Side-chain changes in a minibinder against Mpal_1084

The target, UPF0212 protein Mpal_1084 from Methanosphaerula palustris: MPDYMVTLESAWIIKDVKTMDDAISIAIGEAGKRLNPAAKYVEIETGMMVCPLCNKALNCAVVVANTALVGLTLQMKVFRAESEEHAVRIAKSVIGKALRDVPLNVQDVQEL

The starting minibinder, 77 residues long: GYETIIFQVTYELPPEATKIQMMIYGFYLAELKAEEEGYEAPEFLSLEHEYVKNDKGEDVIKVVMTFEALARKKDHN

Computed backbone of the complex, before any changes:
């Protein structure tokens, strides 16, 4: 049974920020805190968001006055899964339990 | 003086759009509306969406995002 790398995209609403850099830093910190101790198997990176109308990659953060939307990519290695679909279910379960209020979508699944 | 107001942005997206993409586009539209209206400090409150057919019979996602903001009071007090 192969190992898989599951990549999830996530969106984080950060309040009381005025700059993109601050919003990104806060989002990464919050993700790391909420994923601990499970975060040992989850890597967190800024993730480019895709415009639904033109399909162009956008910035990883959008700041509207004091509120920001930050895109983070969460990568999890899933060991010895029965299939890609099984690996995805495991990753969404592990990460979703830690991040109940954060929308998650599968971005990529790669057999290792 | 300032008063608290609620404003919304409403838009349609292709049915394959993710919730994350709905949020991205909604924040973009909210920025434009806040700038146009002179609203300050907009804060996201909620996102509602449903899968419907548009006037042409095409499947779309109809999205309504709701924000709270500060608006300058009108001249009348």
């Amino acid at each position: 049974m192969p190992d898989y790398m599951v990549t999830l995209e996530s969106a984080w609403i950060i309040k009381d920020v005025k700059t993109m850099d601050d919003a990104i830093s806060i989002a990464i910190g919050e993700a790391g805190k909420r994923l601990n101790p499970a975060a040992k198997y989850v890597e967190i990176e800024t993730g480019m968001m895709v415009c639904p109308l033109c399909n162009k990659a956008l910035n990883c953060a959008v700041v509207v006055a004091n509120t920001a939307l930050v895109g983070l990519t969460l990568q999890m290695k899933v060991f010895r899964a029965e299939s890609e679909e099984h690996a995805v279910r495991i990753a969404k379960s592990v990460i979703g339990k830690a991040l109940r209020d954060v929308p998650l979508n599968v971005q990529d699944v790669q057999e290792l | 003086g300032y008063e608290t107001i609620i404003f919304q942005v409403t838009y349609e997206l292709p049915p394959e759009a993710t919730k994350i993409q709905m949020m991205i586009y909604g924040f973009y539209l909210a920025e434009l509306k806040a700038e146009e209206e002179g609203y300050e400090a907009p804060e996201f409150l909620s996102l509602e969406h449903e899968y419907v057919k548009n006037d042409k019979g095409e499947d779309v996602i109809k999205v309504v995002m709701t924000f709270e903001a500060l608006a300058r009071k009108k001249d009348h007090n």

The site on the target was largely nonpolar. Its strands supplied A11, I13, V62, V64 and L69, and its loops added M49, P52, L53, L58 and P103. Polar groups came from target residues E9, K15, N66, T67 and N105.

All structures and binding outcomes here were computed predictions, with nothing measured. Each variant was made from the best design so far, called the template, and compared with it.

1. P14M with I20N was predicted to bind more weakly than the starting template. The changes replaced a proline in a binder loop and put a polar amide in place of a hydrophobic side chain in helix 1. Neither design could be placed reliably on the target, so contacts offered no explanation.

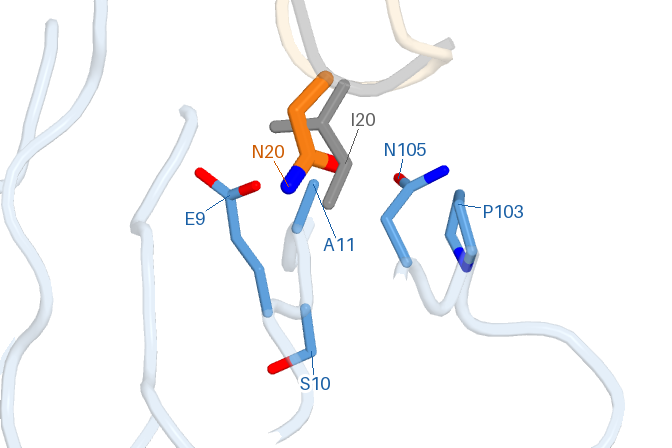
Binder change I20N, with the old side chain in gray, the new one in orange, and target residues E9, S10, A11, P103 and N105 in blue. The close-ups each come from a single predicted structure, whose polar contacts are dashed; some don't hold up in repeat predictions, and the text doesn't count them.

2. I20V with Y51R lowered predicted affinity. Valine shortened the side chain in binder helix 1, while arginine replaced an aromatic ring with a positive charge in strand 2. The modelled complex remained uncertain, and the loss could not be assigned to either change.

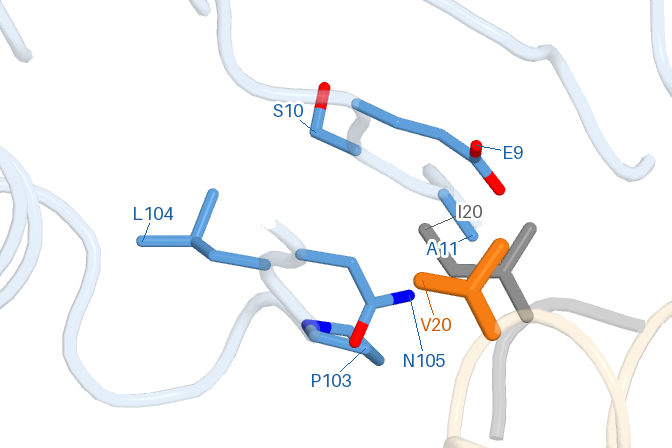
Binder change I20V with target residues E9, S10, A11 and P103 to N105.

3. I20N with E43A was also predicted to bind more weakly. This time the helix change was paired with removal of an acid from binder strand 2. Both variants carrying N20 fell behind, which hinted that asparagine suited the position poorly, but it was never tested alone and no dependable structure backed the idea.

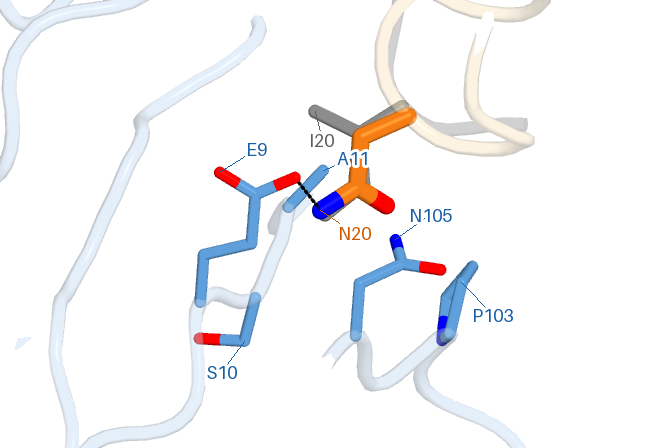
Binder change I20N beside target residues E9, S10, A11, P103 and N105.

4. For Q21I with E43K, predicted affinity was lower, and the starting design remained the template. The pair made binder helix 1 more hydrophobic and reversed a charge in strand 2. The binder's position was still too uncertain to interpret either change.

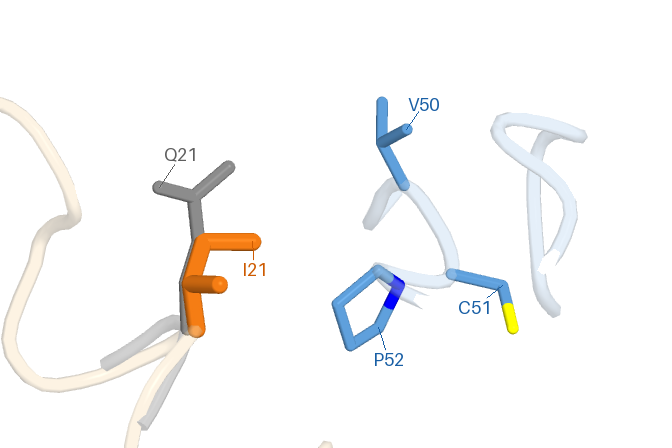
Binder change Q21I with target residues V50, C51 and P52.

5. Q21D was predicted to bind far more tightly and became the template. The binder now took up a well-defined position, with D21 in helix 1 resting against target P52. Aspartate near the start of a helix can stabilize it, but this single nonpolar contact did not explain so large a gain.

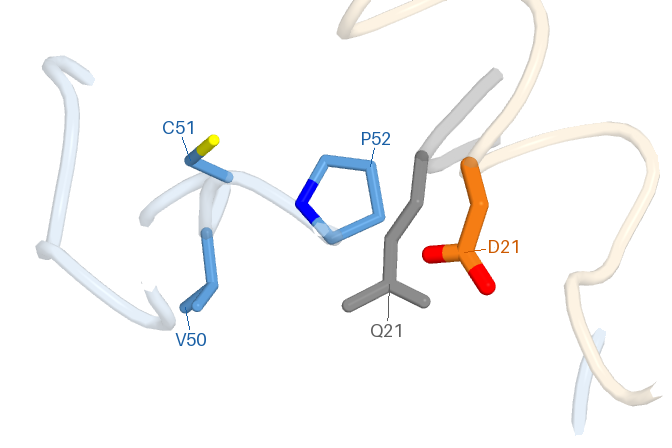
Binder change Q21D with target residues V50, C51 and P52.

6. M23V with I24M made predicted affinity far lower. In the template's helix 1, M23 had lain against target A11, I13, L69 and P103, and I24 against target M49 and L69. After the changes, the binder could no longer be placed with confidence. Valine is shorter than methionine and less favorable in a helix, while methionine is more flexible than isoleucine, so either may have spoiled a close hydrophobic fit.

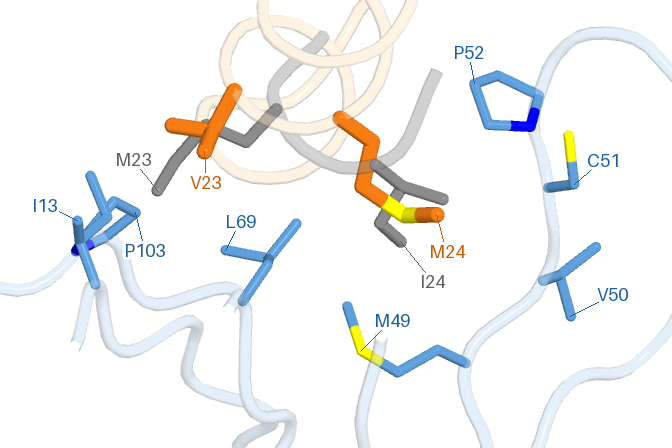
Binder changes M23V and I24M among target residues including I13, M49, L69 and P103.

7. Y25L with E31A raised predicted affinity, and both changes in binder helix 1 were carried forward. L25 kept the tyrosine's contacts with target P52 and L53 but lost C51. Binder E31 had grazed target V62, V63 and V64, whereas A31 grazed only V64. The backbone of binder F44 also gained a hydrogen bond to target T67. Leucine may have fitted the loop better, or removing a charge beside the valines may have helped.

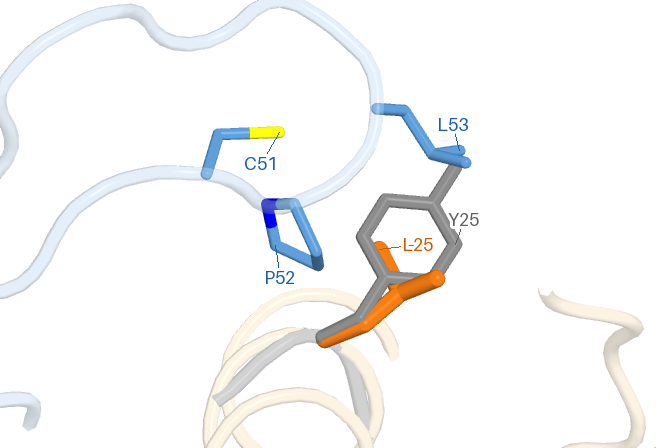
Binder change Y25L with target residues C51, P52 and L53.

8. F44I with F67V was predicted to bind more weakly. In binder strand 2, I44 still met target I13 but lost the backbone hydrogen bonds to target K15 and T67. In strand 3, V67 gave up a faint contact with target V64. Binder residues 41 to 43 formed new contacts, while K19 and M23 lost target P103 and L69, respectively. Shrinking the two aromatic side chains may have shifted how the binder sat.

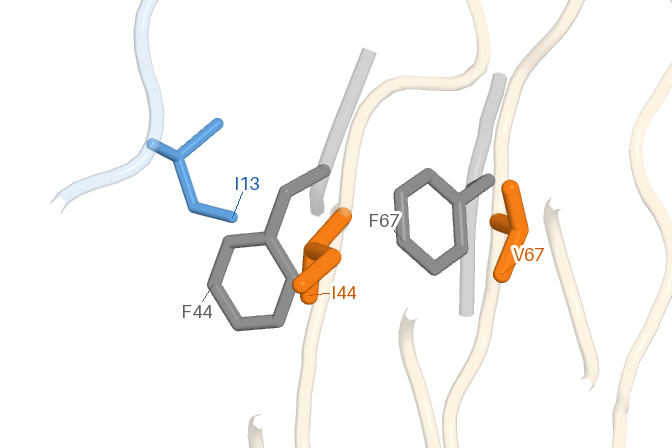
Binder changes F44I and F67V with target I13, the old binder laid onto the new pose.

9. With F27M and F44H, predicted affinity fell. In binder helix 1, F27 had touched target I13, T67, A68 and L69, and methionine exchanged I13 for V64. Binder H44 retained both the contact with target I13 and the backbone hydrogen bonds. The loss of a broad ring at 27, or a more polar ring at 44, could have accounted for the decline.

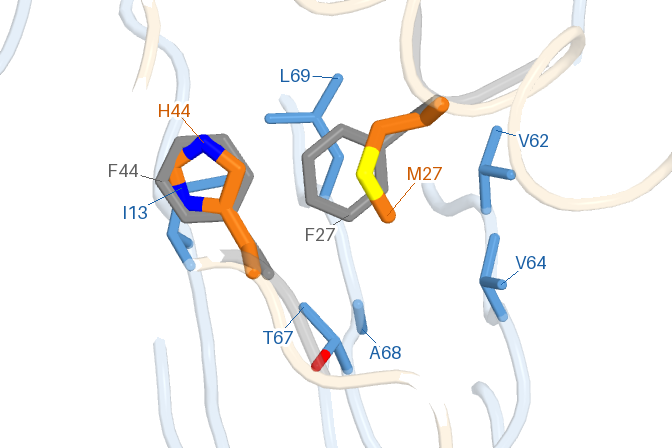
Binder changes F27M and F44H with target residues I13, V62, V64 and T67 to L69.

10. E43N left predicted affinity about the same and was not kept. In binder strand 2, E43 had sat near the like charge of target D16, whereas the neutral asparagine formed a hydrogen bond to target T67. An exposed hydrogen bond competes with water, which may be why the exchange brought no clear benefit.

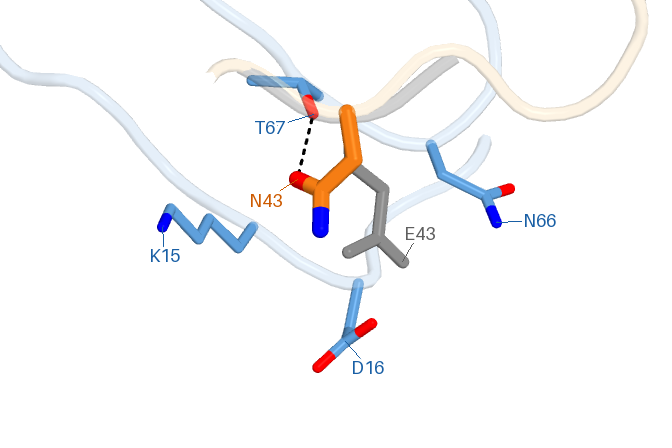
Binder change E43N with target residues K15, D16, N66 and T67.

11. E40L was predicted to bind slightly more weakly. Neither side chain at this position in binder strand 2 made lasting contact with the target. Nearby, binder E43 traded its proximity to target D16 for a salt bridge with target K15, while binder F44 lost its backbone hydrogen bond to target T67. These opposing shifts left the small loss without a clear cause.

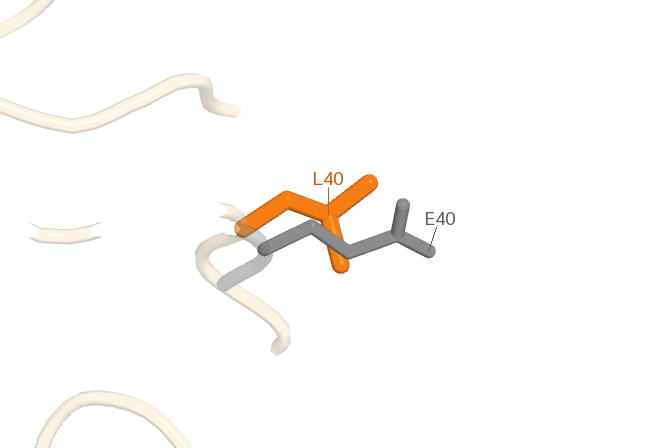
Binder change E40L, with no target residue close enough to be drawn.

12. P42A with D75N gave far higher predicted affinity, and this variant became the template. In binder strand 2, P42 had touched target V64 and A65 and made a backbone hydrogen bond to T67. Alanine lost A65, kept the other contacts and added a backbone hydrogen bond to target N66. Binder F27 gained target V62, and binder A30 and F67 settled against target V64, although F44 lost its bond to target T67. Unlike proline, alanine has a backbone NH, and it may have let the strand fit more closely. Binder loop position 75 made no consistent target contact before or after, but the two changes were not tested separately.

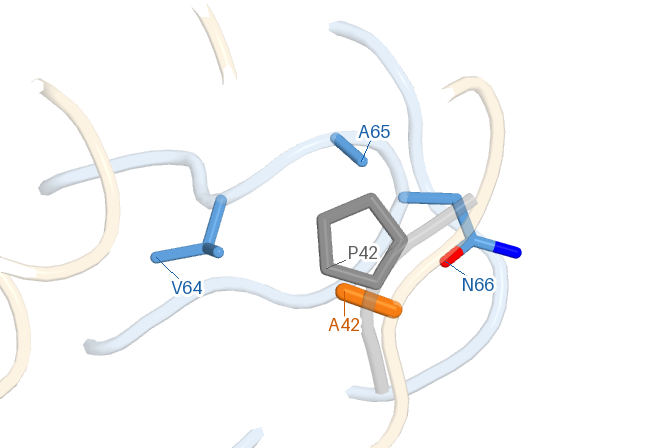
Binder change P42A with target residues V64, A65 and N66.

13. F27H with Y39L was predicted to bind more weakly. Binder H27 kept target I13, V64 and L69 but lost V62, T67 and A68, and binder A42 lost its backbone hydrogen bond to target T67. At binder loop position 39, both residues only brushed target A65. A smaller, polar ring plausibly covered the hydrophobic patch less well, though Y39L may have contributed.

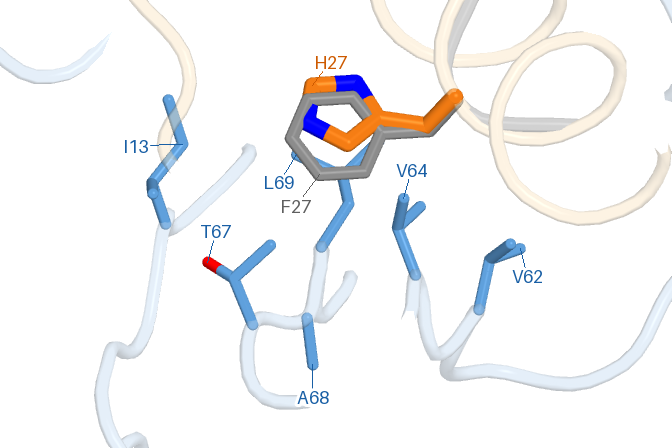
Binder change F27H with target residues I13, V62, V64 and T67 to L69.

14. I20V made little difference to predicted affinity, so the template stayed. Binder V20 still reached target E9, P103, L104 and N105, but no longer S10 or A11. Binder T18 lost its hydrogen bond to target N105, M23 lost target A11 and P103, and D21 came near the like charge of target E9. This end of the helix apparently tolerated some loosening.

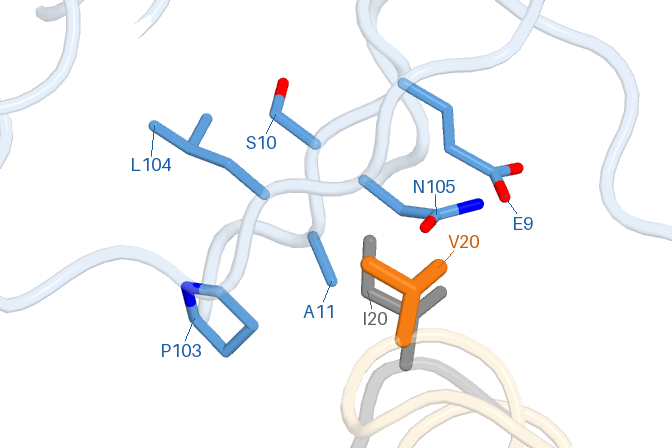
Binder change I20V beside target residues E9, S10, A11 and P103 to N105.

15. D59N was predicted to bind about as tightly as the template and was not carried forward. Neither the acid nor the amide in binder strand 3 engaged the target consistently, which fitted the neutral result.

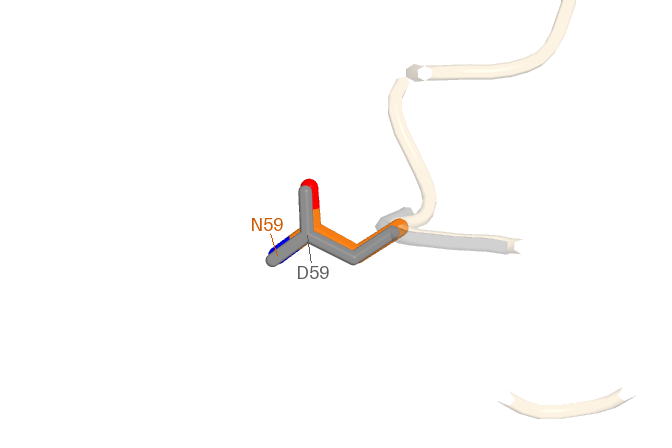
Binder change D59N, with no target residue near enough to show.

16. I20V with D21Q left predicted affinity essentially unchanged. Binder V20 lost target S10, A11 and N105, while Q21 touched target P52 as aspartate had. Binder T18 and M23 lost the same contacts as with I20V alone. Binder Y28 gained target M49 and V62 and a hydrogen bond to the backbone of target N59. The contacts were redistributed without a clear advantage, and the template was retained.

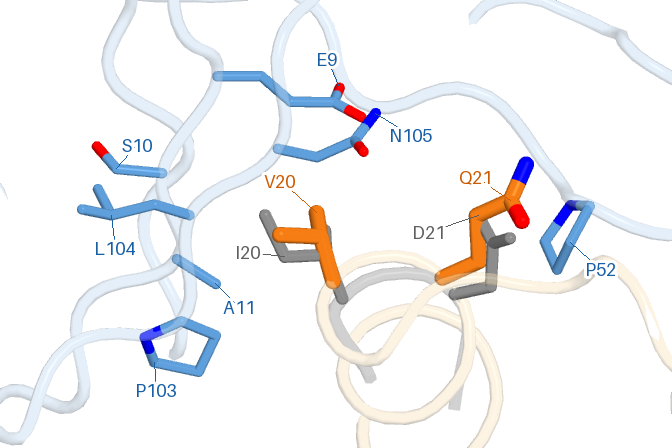
Binder changes I20V and D21Q with target residues including E9, P52, P103 and L104.

17. For D21Q alone, predicted affinity was again about the same, and D21 stayed. Either binder residue lay against target P52. Elsewhere, binder A31 gained target V64 and F27 lost target T67. Aspartate had mattered greatly in the starting design but was now dispensable, perhaps because the later changes held the binder in place without it.

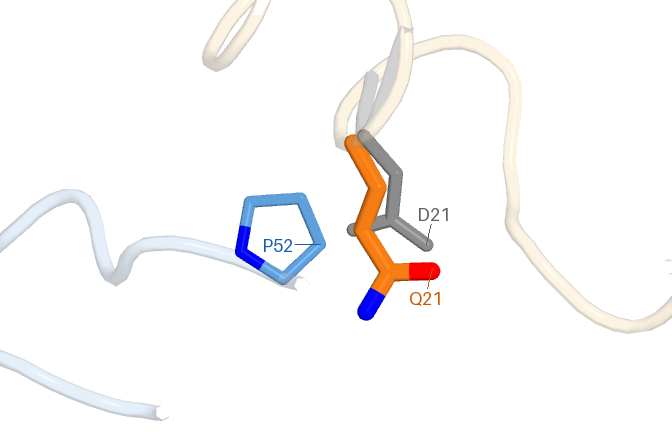
Binder change D21Q with target residue P52.

18. E12I had no clear effect on predicted affinity and was not kept. In binder strand 1, both glutamate and isoleucine only skimmed target L53. The position was probably too peripheral for a hydrophobic side chain to bury much surface.

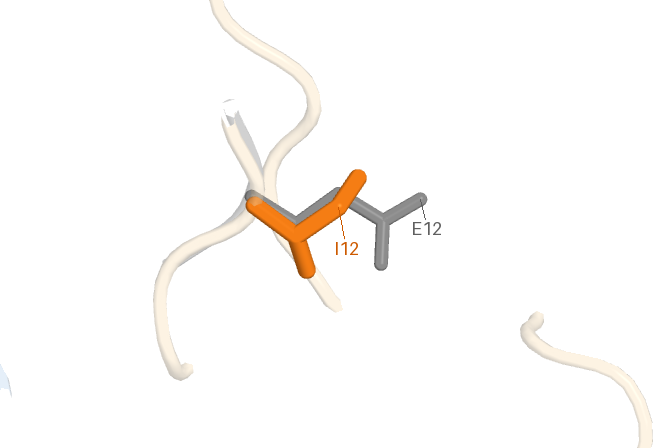
Binder change E12I, with no target residue close enough to be drawn.

The best design overall was variant 12, which carried Q21D, Y25L, E31A, P42A and D75N. It was predicted to bind far more tightly than the starting design, through a confidently modelled interface.

Its sequence: GYETIIFQVTYELPPEATKIDMMILGFYLAALKAEEEGYEAAEFLSLEHEYVKNDKGEDVIKVVMTFEALARKKNHN

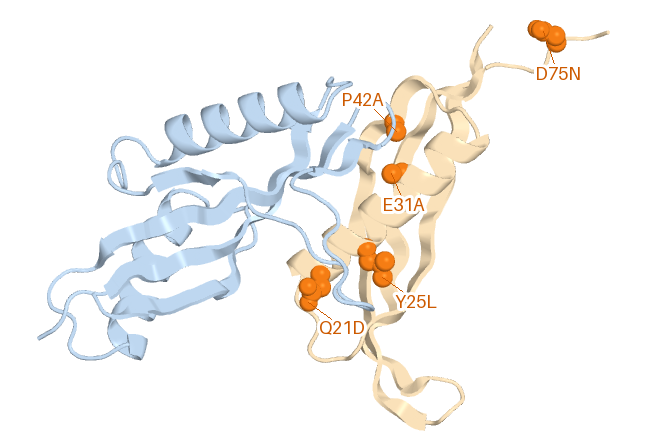
The whole final complex, with the target in pale blue, the binder in pale orange and side chains that differ from the start as orange spheres.

For this target, the predictions favored a hydrophobic face on binder helix 1. I20 lay by target E9 to A11 and P103 to N105, M23 and F27 covered the patch around target I13 and L69, and I24 and Y28 met target M49 and L58, respectively. Binder L25, with L13 from strand 1, covered target P52 and L53. Beside the helix, the favored design had a small, uncharged residue at 31, an alanine at 42 whose backbone bonded to target N66 and T67, and phenylalanines at 44 and 67 against target I13 and V64.

In that setting, binder position 20 accepted isoleucine or valine, and 21 accepted aspartate or glutamine. The predictions argued against proline at 42, smaller or more polar replacements for the binder's F27, F44 and F67, and reshaping M23 and I24, although each of these lessons came from paired changes. Adding hydrophobic side chains at binder positions 12 and 40, at or beyond the rim of the interface, brought no predicted gain.